# A minibinder against phosphoglycerate mutase, mutant by mutant

The target is a phosphoglycerate mutase from Rhodanobacteraceae: MAERIWVILRHAKAESEGPDGRDFSRRLTADGERDAAAAAAWLADKIGKQSARVISSPAQRALSTAQLVSAAIDGSLVTDPRIYEATPGTLLEVLNDHAADGITLLVGHNPGLEQLVALLCEGRTGEFRGMTTAGIAWVEIPKGEVEPGQGSLKAFWWP

The starting binder has 91 residues: QNEVNFDEAIRDLREALEEIKATPEDDLEEREELEEDIGQYMFAIVVFVKQKVGKETNDKIFRLYSNYYAGKYDGTIEDVVEKFLAALDAQ

A model of the two together, with the target as the first chain:
Amino acid sequence: MAERIWVILRHAKAESEGPDGRDFSRRLTADGERDAAAAAAWLADKIGKQSARVISSPAQRALSTAQLVSAAIDGSLVTDPRIYEATPGTLLEVLNDHAADGITLLVGHNPGLEQLVALLCEGRTGEFRGMTTAGIAWVEIPKGEVEPGQGSLKAFWWP
Amino acid sequence: QNEVNFDEAIRDLREALEEIKATPEDDLEEREELEEDIGQYMFAIVVFVKQKVGKETNDKIFRLYSNYYAGKYDGTIEDVVEKFLAALDAQ
């Protein structure tokens, strides 16, 4: 029986440019804030009273998304700079480093996130247009060291 | 804007295929929205499919989807989706 849930969440819609002209500081759009709130509400319903931890990219758009979600689910929130512009392999390392029993959420960026979902569930990566901003993949993960293909997708949601 | 499961994703993909086939090619905004939906439905199916179909079908739909978005497929989105669904129907 799977004992862990990994929730893969792509940050919500962001402005094309940050206030300092850099990618890292791009802020959520008004649409993005609404979508993040909808994602947070869906997660709160799905998670219920279970405890959860949120691991986010420190980029502003991911952190803002993660803050809304963390507040809605009453979950802990930390950042991990490795998530920013990460490959699926690096994202898997981040999850393995932070995950414990129960529910762990990872808030990050494409293309790494949708490649991670495919790596976990299919055991391989590819070229996709599958995870929109604020999209969520809810994956059951066996205990212990995780190998590609061992994940079972149980829910997929987007705004 | 909704949670989807494997059967719902297939139903929605079939509906999106019929909609895009009925949408004039010059209605770029509507076609773009449908193509975004199609991409998401196909992804959902591909990542769910390991649990529902045999390896041969899984490999075929994965290659169709990934090759299309890698620019390695010579055809329209309608053509890719038709082949994708046909592979699932043969299961």
């Amino acid at each position: 029986m799977a004992e862990r849930i990994w929730v893969i969440l792509r940050h919500a819609k962001a402005e094309s440019e940050g206030p300092d002209g850099r990618d890292f500081s791009r802020r959520l759009t008004a649409d993005g804030e609404r979508d993040a709130a909808a994602a947070a509400a869906w997660l709160a319903d799905k998670i219920g009273k279970q405890s959860a931890r949120v691991i986010s990219s420190p980029a502003q758009r991911a952190l803002s998304t993660a803050q809304l979600v963390s507040a809605a689910i009453d979950g802990s929130l930390v950042t991990d700079p490795r998530i920013y512009e990460a490959t699926p392999g690096t994202l898997l390392e981040v999850l393995n480093d932070h995950a414990a029993d129960g529910i762990t959420l990872l808030v990050g960026h494409n293309p790494g996130l949708e490649q991670l979902v495919a790596l976990l569930c299919e055991g391989r990566t590819g070229e996709f247009r599958g995870m929109t901003t604020a999209g969520i993949a809810w994956v059951e993960i066996p205990k212990g060291e995780v190998e590609p293909g061992q994940g079972s997708l149980k829910a997929f949601w987007w705004p | 804007q909704n949670e989807v499961n494997f059967d719902e994703a297939i139903r929605d993909l079939r509906e999106a295929l019929e909609e895009i086939k009925a949408t004039p090619e010059d209605d770029l905004e509507e076609r773009e929205e449908l193509e975004e939906d199609i991409g998401q439905y196909m992804f959902a199916i591909v990542v769910f499919v390991k649990q529902k179909v045999g390896k041969e079908t899984n490999d075929k739909i994965f290659r169709l989807y990934s090759n299309y978005y890698a620019g390695k497929y010579d055809g329209t989105i309608e053509d890719v989706v038709e082949k994708f669904l046909a592979a699932l129907d043969a299961q």

The site on the target includes a strand from Ser152 to Trp158, with Trp42 nearby, a helix bearing Val117, Ala118 and Glu122, and a loop from Arg124 to Thr132 that presents Phe128. The binder pairs its first strand with the target's strand, lays its second helix across the middle of the site and sets its third helix against the loop.

All structures and outcomes here are computed predictions, and none has been confirmed by experiment. Each mutant is compared with the parent, meaning the best design so far, and every mutation is in the binder.

## The first strand and second helix

What does E3R+F48L+K50L do to the binder's affinity for the target? It lowers predicted affinity sharply. In the parent, Glu3 hydrogen-bonds to target Trp42 and forms a salt bridge with target Lys46, Phe48 rests on target Leu153 and Ala155, and Lys50 bonds to the backbone of target Gly149. The mutant cannot be placed reliably. Charge reversal near Lys46 may contribute, but no mutation can be singled out.

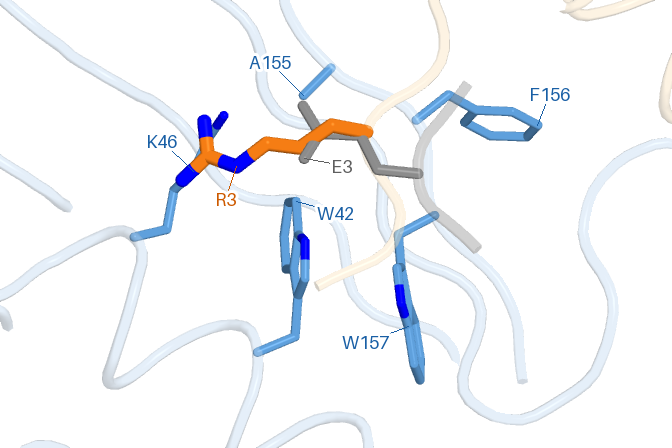
E3R is overlaid on the parent's pose near target Trp42 and Lys46, with the old side chain gray, the new one orange and target residues blue. The close-ups each come from a single predicted structure, whose polar contacts are dashed; the description keeps to bonds found in a majority of the models.

Does E3M make this a weaker binder? No, predicted binding is about the same, and the parent stays. Methionine gives up the polar links to target Trp42 and Lys46, but lies against target Phe156 and Trp158 and pairs with the Phe156 backbone. Binder Gln1 and Asn2 also gain packing, so the strand seems able to trade one set of contacts for another.

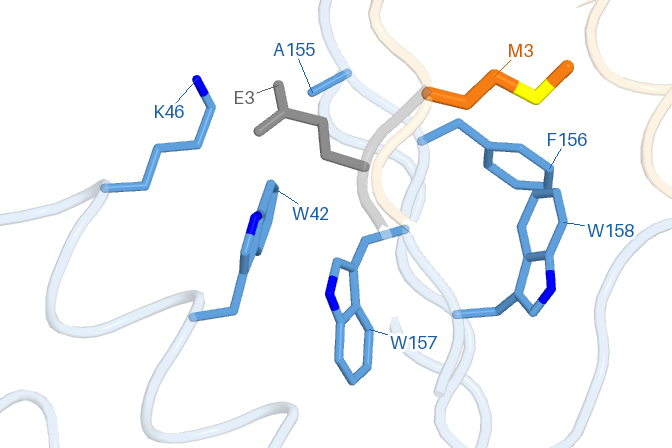
E3M is shown with target Trp42, Lys46, Phe156 and Trp158.

True or false: E3Q+Q40F+F48V would cost the binder some of its binding. True; the predicted loss is large, and no dependable pose emerges. The parent's Gln40 fits against target Thr132 and Trp158, where a ring might be crowded. Gln3 lacks the charge that pairs with target Lys46, and Val48 offers less surface to target Leu153. Any of these could be responsible.

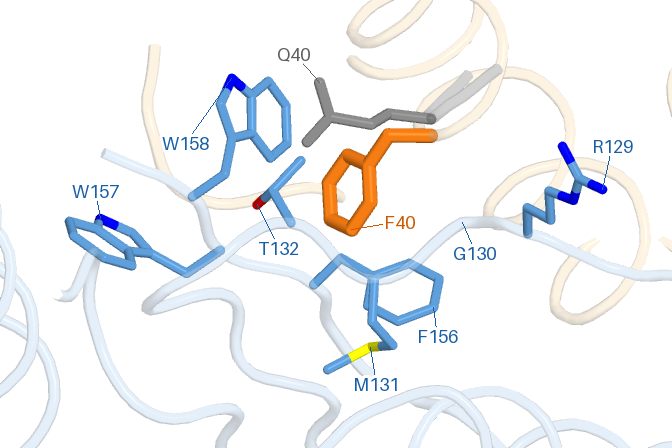
Q40F is shown among target Gly130, Thr132 and Trp158.

## The third helix and the interface edges

What does R63D do to affinity? It raises predicted affinity, and this mutant becomes the parent. Binder Arg63 has no lasting contact with the target, whereas Asp63 forms a salt bridge with target Arg124. Replacing a like charge with an opposite one that can pair probably explains the gain, which comes even though binder Val47 loses touch with target Val117.

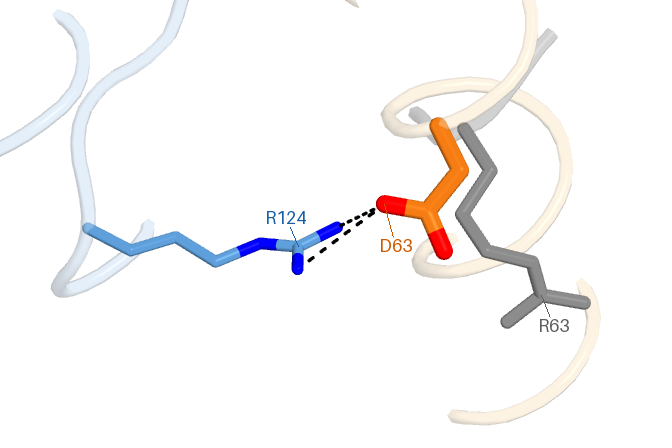
R63D is shown beside target Arg124.

Does S66Y weaken the binder? Yes, it is predicted to be far weaker. Binder Ser66 hydrogen-bonds to the backbone of target Glu127, while tyrosine leans on target Gly126 instead. Binder Phe43 and Phe62 also lose contact with target Met131 and Thr125, respectively. The ring is probably too bulky for this close approach to the loop, and a new salt bridge from binder Glu36 to target Arg129 does not compensate.

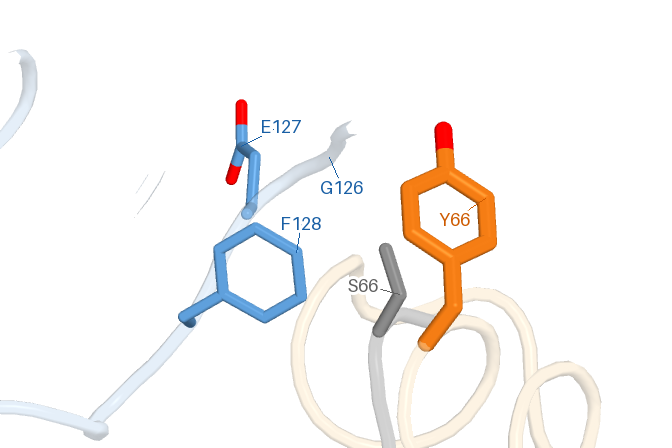
S66Y is shown with target Gly126, Glu127 and Phe128.

True or false: Q1F+K50Y+D63E would cost some binding. True; modelled binding falls steeply. Phe1 adds packing against target Trp157, but Tyr50 exchanges lysine's bonds to the backbone of target Cys121 and Gly149 for contact with target Glu122. Glu63 loses the salt bridge to target Arg124 despite keeping its charge. Side-chain length may therefore matter there, though the other mutations cloud the comparison.

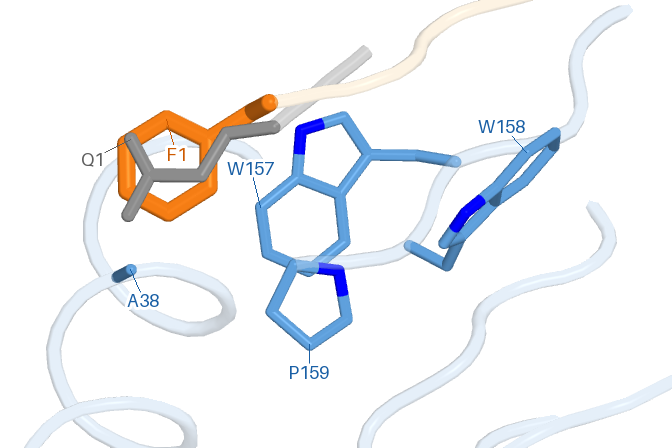
Q1F is shown near target Trp157, Trp158 and Pro159.

## The strand pairing and neighboring helices

What does N2Y+V4I+D59Y do to affinity? Predicted affinity drops greatly, leaving no trustworthy pose. In the parent, Asn2 and Val4 pair their backbones with target Trp158 and Phe156, and Asp59 grazes target Arg124. Larger side chains might disturb the pairing, and Tyr59 removes a complementary charge, but there are no new contacts to test either idea against.

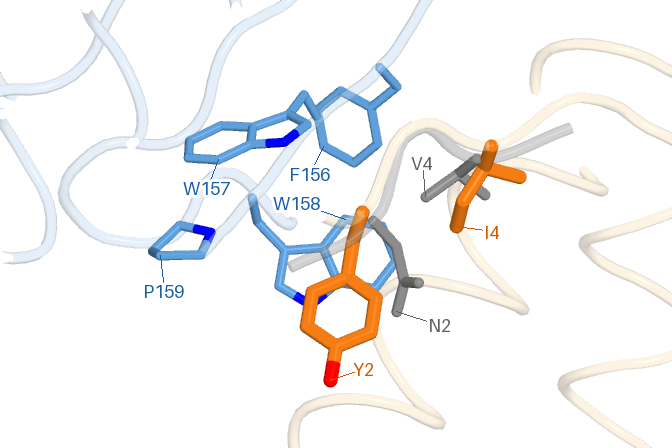
N2Y+V4I is shown along target Phe156, Trp157, Trp158 and Pro159.

Does N2H+V47M+Y65S make a weaker binder? No, a stronger one by prediction, and all three mutations pass into the parent. Where Val47 meets only target Leu153, Met47 also reaches target Val117, Ala118, Cys121, Glu122 and Phe128. Its long, flexible side chain appears to fill a largely nonpolar space that valine leaves open.

His2 keeps the backbone pairing with target Trp158, adds packing and hydrogen bonding there, and bonds to the backbone of target Pro159. Ser65 surrenders tyrosine's bonds to the backbone of target Arg129 and Gly130 and only brushes the loop. The gains at binder positions 2 and 47 plausibly outweigh that loss, but their shares cannot be separated.

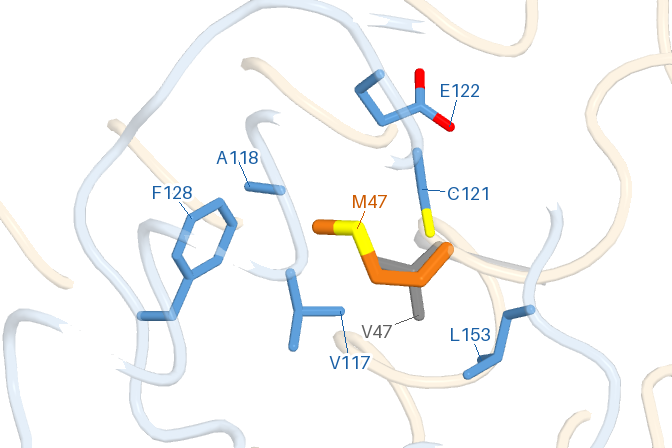
V47M is shown among target Val117, Ala118, Cys121, Glu122, Phe128 and Leu153.

True or false: Q1M+H2I+K50I would sacrifice some binding. True; computed binding declines. The parent's Gln1 and His2 hydrogen-bond to target Trp157 and Trp158, while neither Met1 nor Ile2 holds a steady contact. Ile50 cannot replace lysine's bonds to the backbone of target Cys121 and Gly149. Together, these nonpolar side chains seem to remove hydrogen bonds without supplying useful packing.

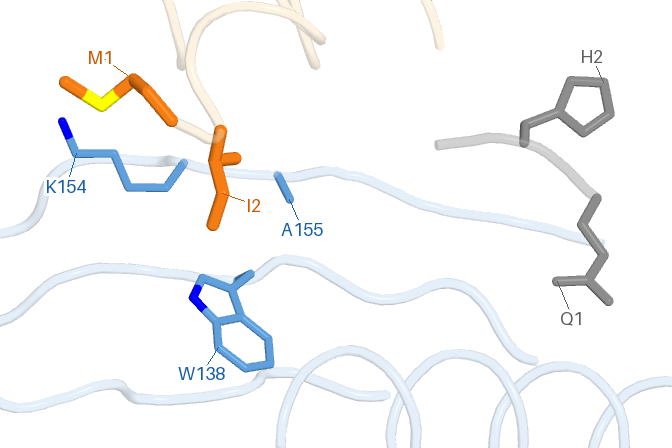
Q1M+H2I is shown with the parent overlaid on the mutant's pose, near target Trp138, Lys154 and Ala155.

## Along the second helix

What does D37L do to affinity? Nothing meaningful; predicted affinity holds steady, and the parent keeps Asp37. Either side chain merely skims target Trp158, suggesting that the position is too peripheral to reward hydrophobicity. Elsewhere, binder Lys50 gains a bond to the backbone of target Gly151, and binder Glu32 loses its salt bridge to target Arg129.

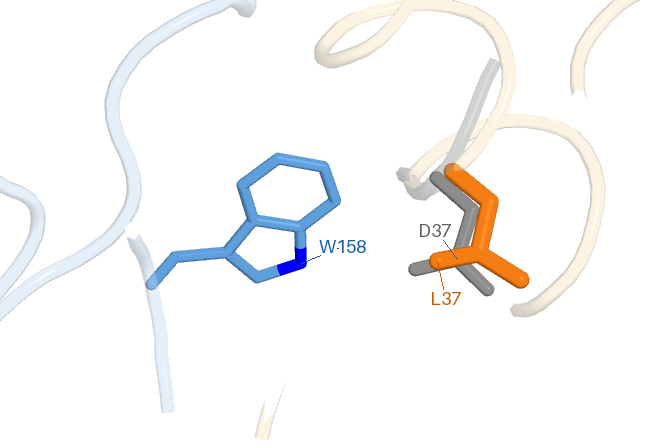
D37L is shown beside target Trp158.

Does F43Q weaken the binder? Yes, severely in the prediction, which finds no reliable bound arrangement. The parent's Phe43 nestles among target Glu114, Val117, Phe128, Gly130, Met131 and Phe156, where helix, loop and strand meet. A polar amide is probably a poor substitute for a ring in this mostly hydrophobic pocket.

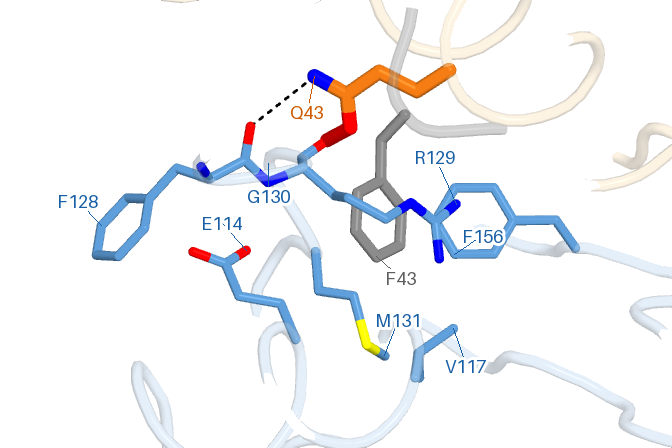
F43Q is shown among target Val117, Phe128, Met131 and Phe156.

True or false: F43I would cost some binding. True; much of the predicted binding is lost. Isoleucine still touches target Phe128, Gly130 and Phe156 but no longer reaches Glu114, Val117 or Met131. Binder Met47 and Phe48 also lose contact with target Phe128 and Phe156, respectively. Taken with the glutamine mutant, this suggests that the pocket needs the ring's size and flat shape as well as its hydrophobicity.

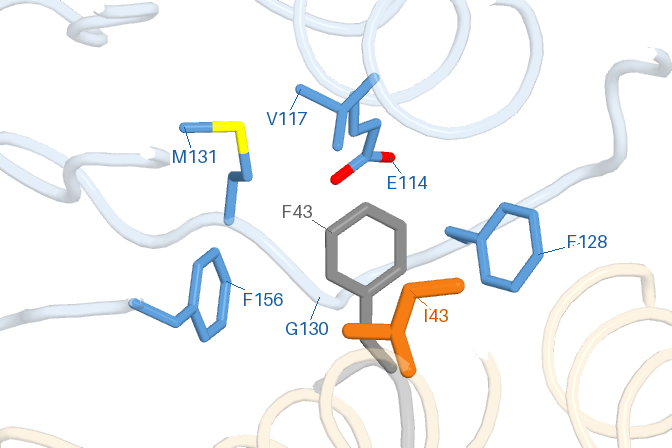
F43I is shown with target Glu114, Val117, Phe128, Met131 and Phe156.

What does H2F+D37V+Q40D do to affinity? It cuts modelled affinity heavily. Phe2 loses histidine's hydrogen bonds to target Trp158 and Pro159, and Val37 makes no lasting contact. Asp40 still meets target Trp158, but lacks glutamine's packing against target Gly130 and Thr132 and its backbone bond to target Arg129. The binder appears to loosen at both strand and loop, with no single cause isolated.

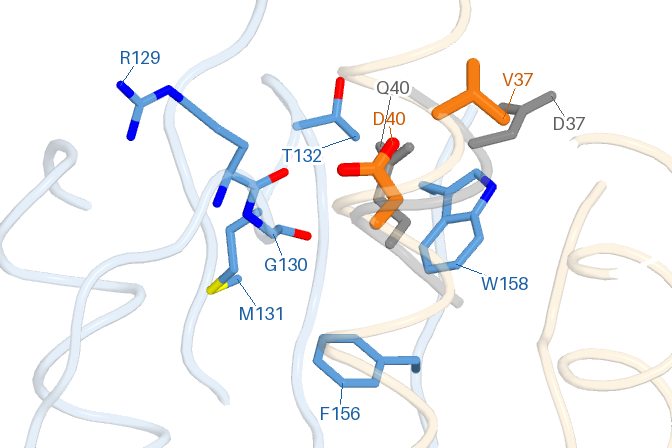
D37V+Q40D is shown near target Arg129, Gly130, Thr132 and Trp158.

Does E35Q+F48M+S65A make a weaker binder? No, expected binding is essentially unchanged, so the parent stands. Met48 retains contact with target Leu153 and Ala155 while releasing Lys154 and Phe156. Ala65 settles against target Phe128, and Gln35 gives up only a glancing contact with target Arg129. In this combination, at least, another sizable nonpolar residue can stand in for binder Phe48.

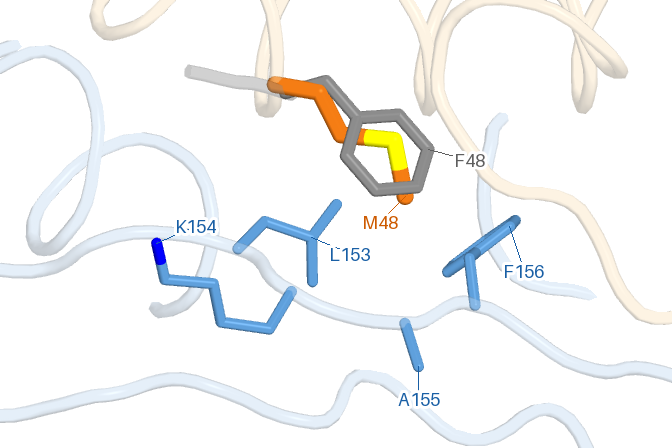
F48M is shown against target Leu153, Lys154, Ala155 and Phe156.

True or false: V49G would cost some binding. False; predicted binding improves, and Gly49 joins the parent. Neither valine nor glycine has a steady contact with the target, and binder Glu32 and Gln40 actually lose their links to target Arg129. The contacts do not explain this gain.

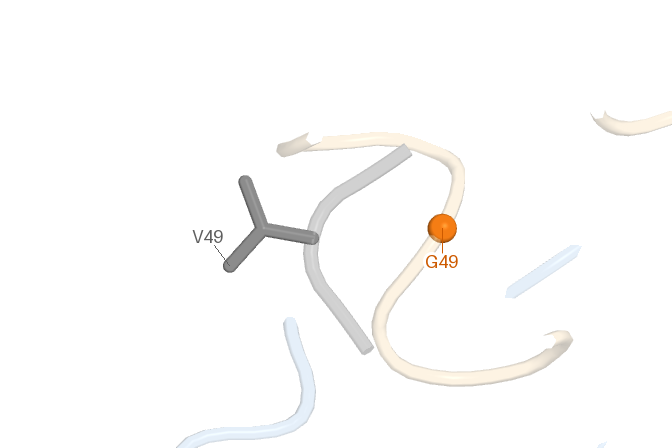
V49G is shown with the parent overlaid on the mutant's pose and no target residue near enough to draw.

## The target's loop and the start of its strand

What does N58M+F62E+S66N do to affinity? It lowers predicted affinity. The parent's Phe62 spreads over target Glu122, Arg124, Thr125, Gly126 and Phe128. Glu62 trades that packing for a salt bridge to Arg124, but sits near the like charge of Glu122, while binder Asp59 loses its own bridge to Arg124. Met58 drops asparagine's hydrogen bond to target Glu122, whereas Asn66 preserves the bond to target Glu127. Lost packing, lost bonding and repulsion may all contribute.

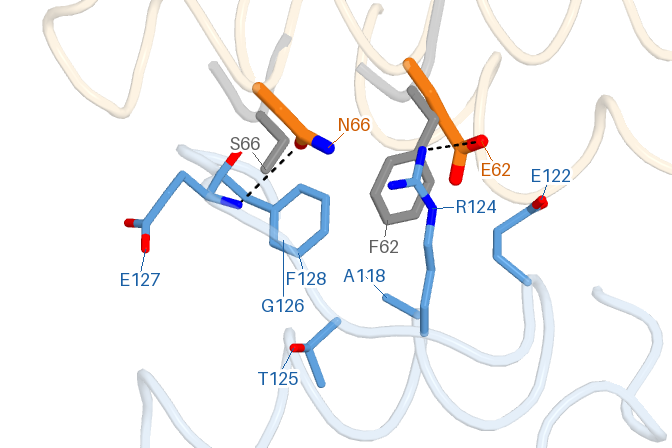
F62E+S66N is shown with target Glu122, Arg124, Glu127 and Phe128.

Does Q51F weaken the binder? No, computed binding stays about level, and the parent keeps Gln51. Both side chains rest against target Ser152, but phenylalanine cannot make glutamine's hydrogen bond to target Lys154. Binder Glu32 and Gln40 regain their links to target Arg129, so the missing bond may be either minor or offset.

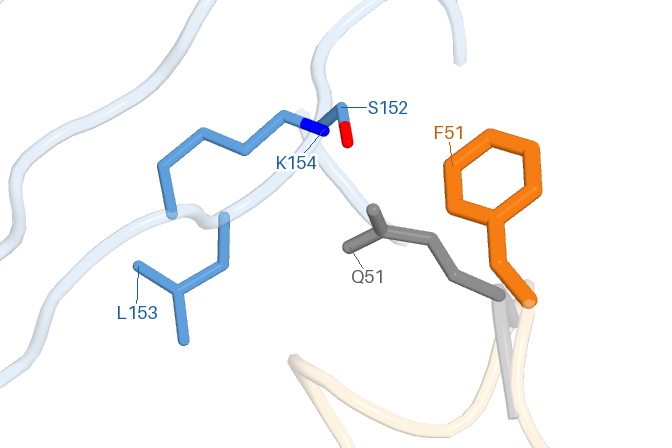
Q51F is shown beside target Ser152, Leu153 and Lys154.

## The whole interface

The best design carries N2H+V47M+V49G+R63D+Y65S and is predicted to bind far better than the starting binder, with a confidently modelled interface.

Its sequence is: QHEVNFDEAIRDLREALEEIKATPEDDLEEREELEEDIGQYMFAIVMFGKQKVGKETNDKIFDLSSNYYAGKYDGTIEDVVEKFLAALDAQ

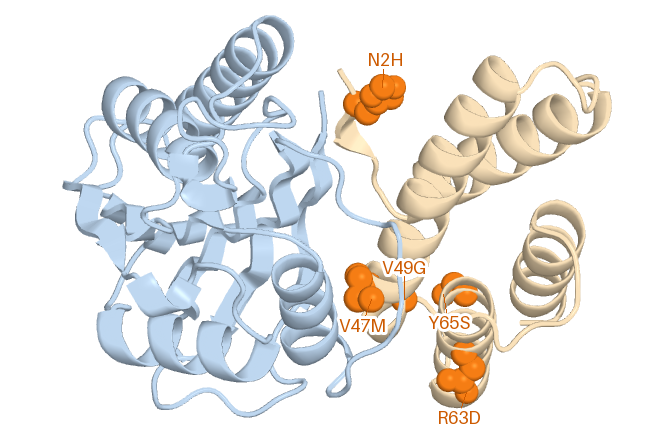
The final complex shows the target in pale blue and the binder in pale orange, with side chains that differ from the start as orange spheres.

At the center, the predictions favor an aromatic ring at binder position 43, among target Val117, Phe128, Met131 and Phe156. They also support a long nonpolar side chain at binder position 47 and phenylalanine or methionine at 48, although that evidence comes from combined mutations. Glycine is preferred to valine at 49 for reasons that remain unclear.

Around this core, the favored binder pairs His2 and Val4 with the target's strand, keeps Gln40 against target Trp158, and bonds Lys50 to the target's backbone. Facing the loop, it uses Phe62 for packing, Asp63 for a salt bridge to target Arg124, and a compact hydrogen-bonding residue at position 66. Binder positions 3, 37 and 51 tolerate some change.

The predictions argue most directly against a polar or smaller branched residue at binder position 43 and a bulky ring at 66. More tentatively, they discourage placing an acid beside target Glu122 or replacing the hydrogen-bonding side chains at binder positions 2 and 50 with hydrophobic ones.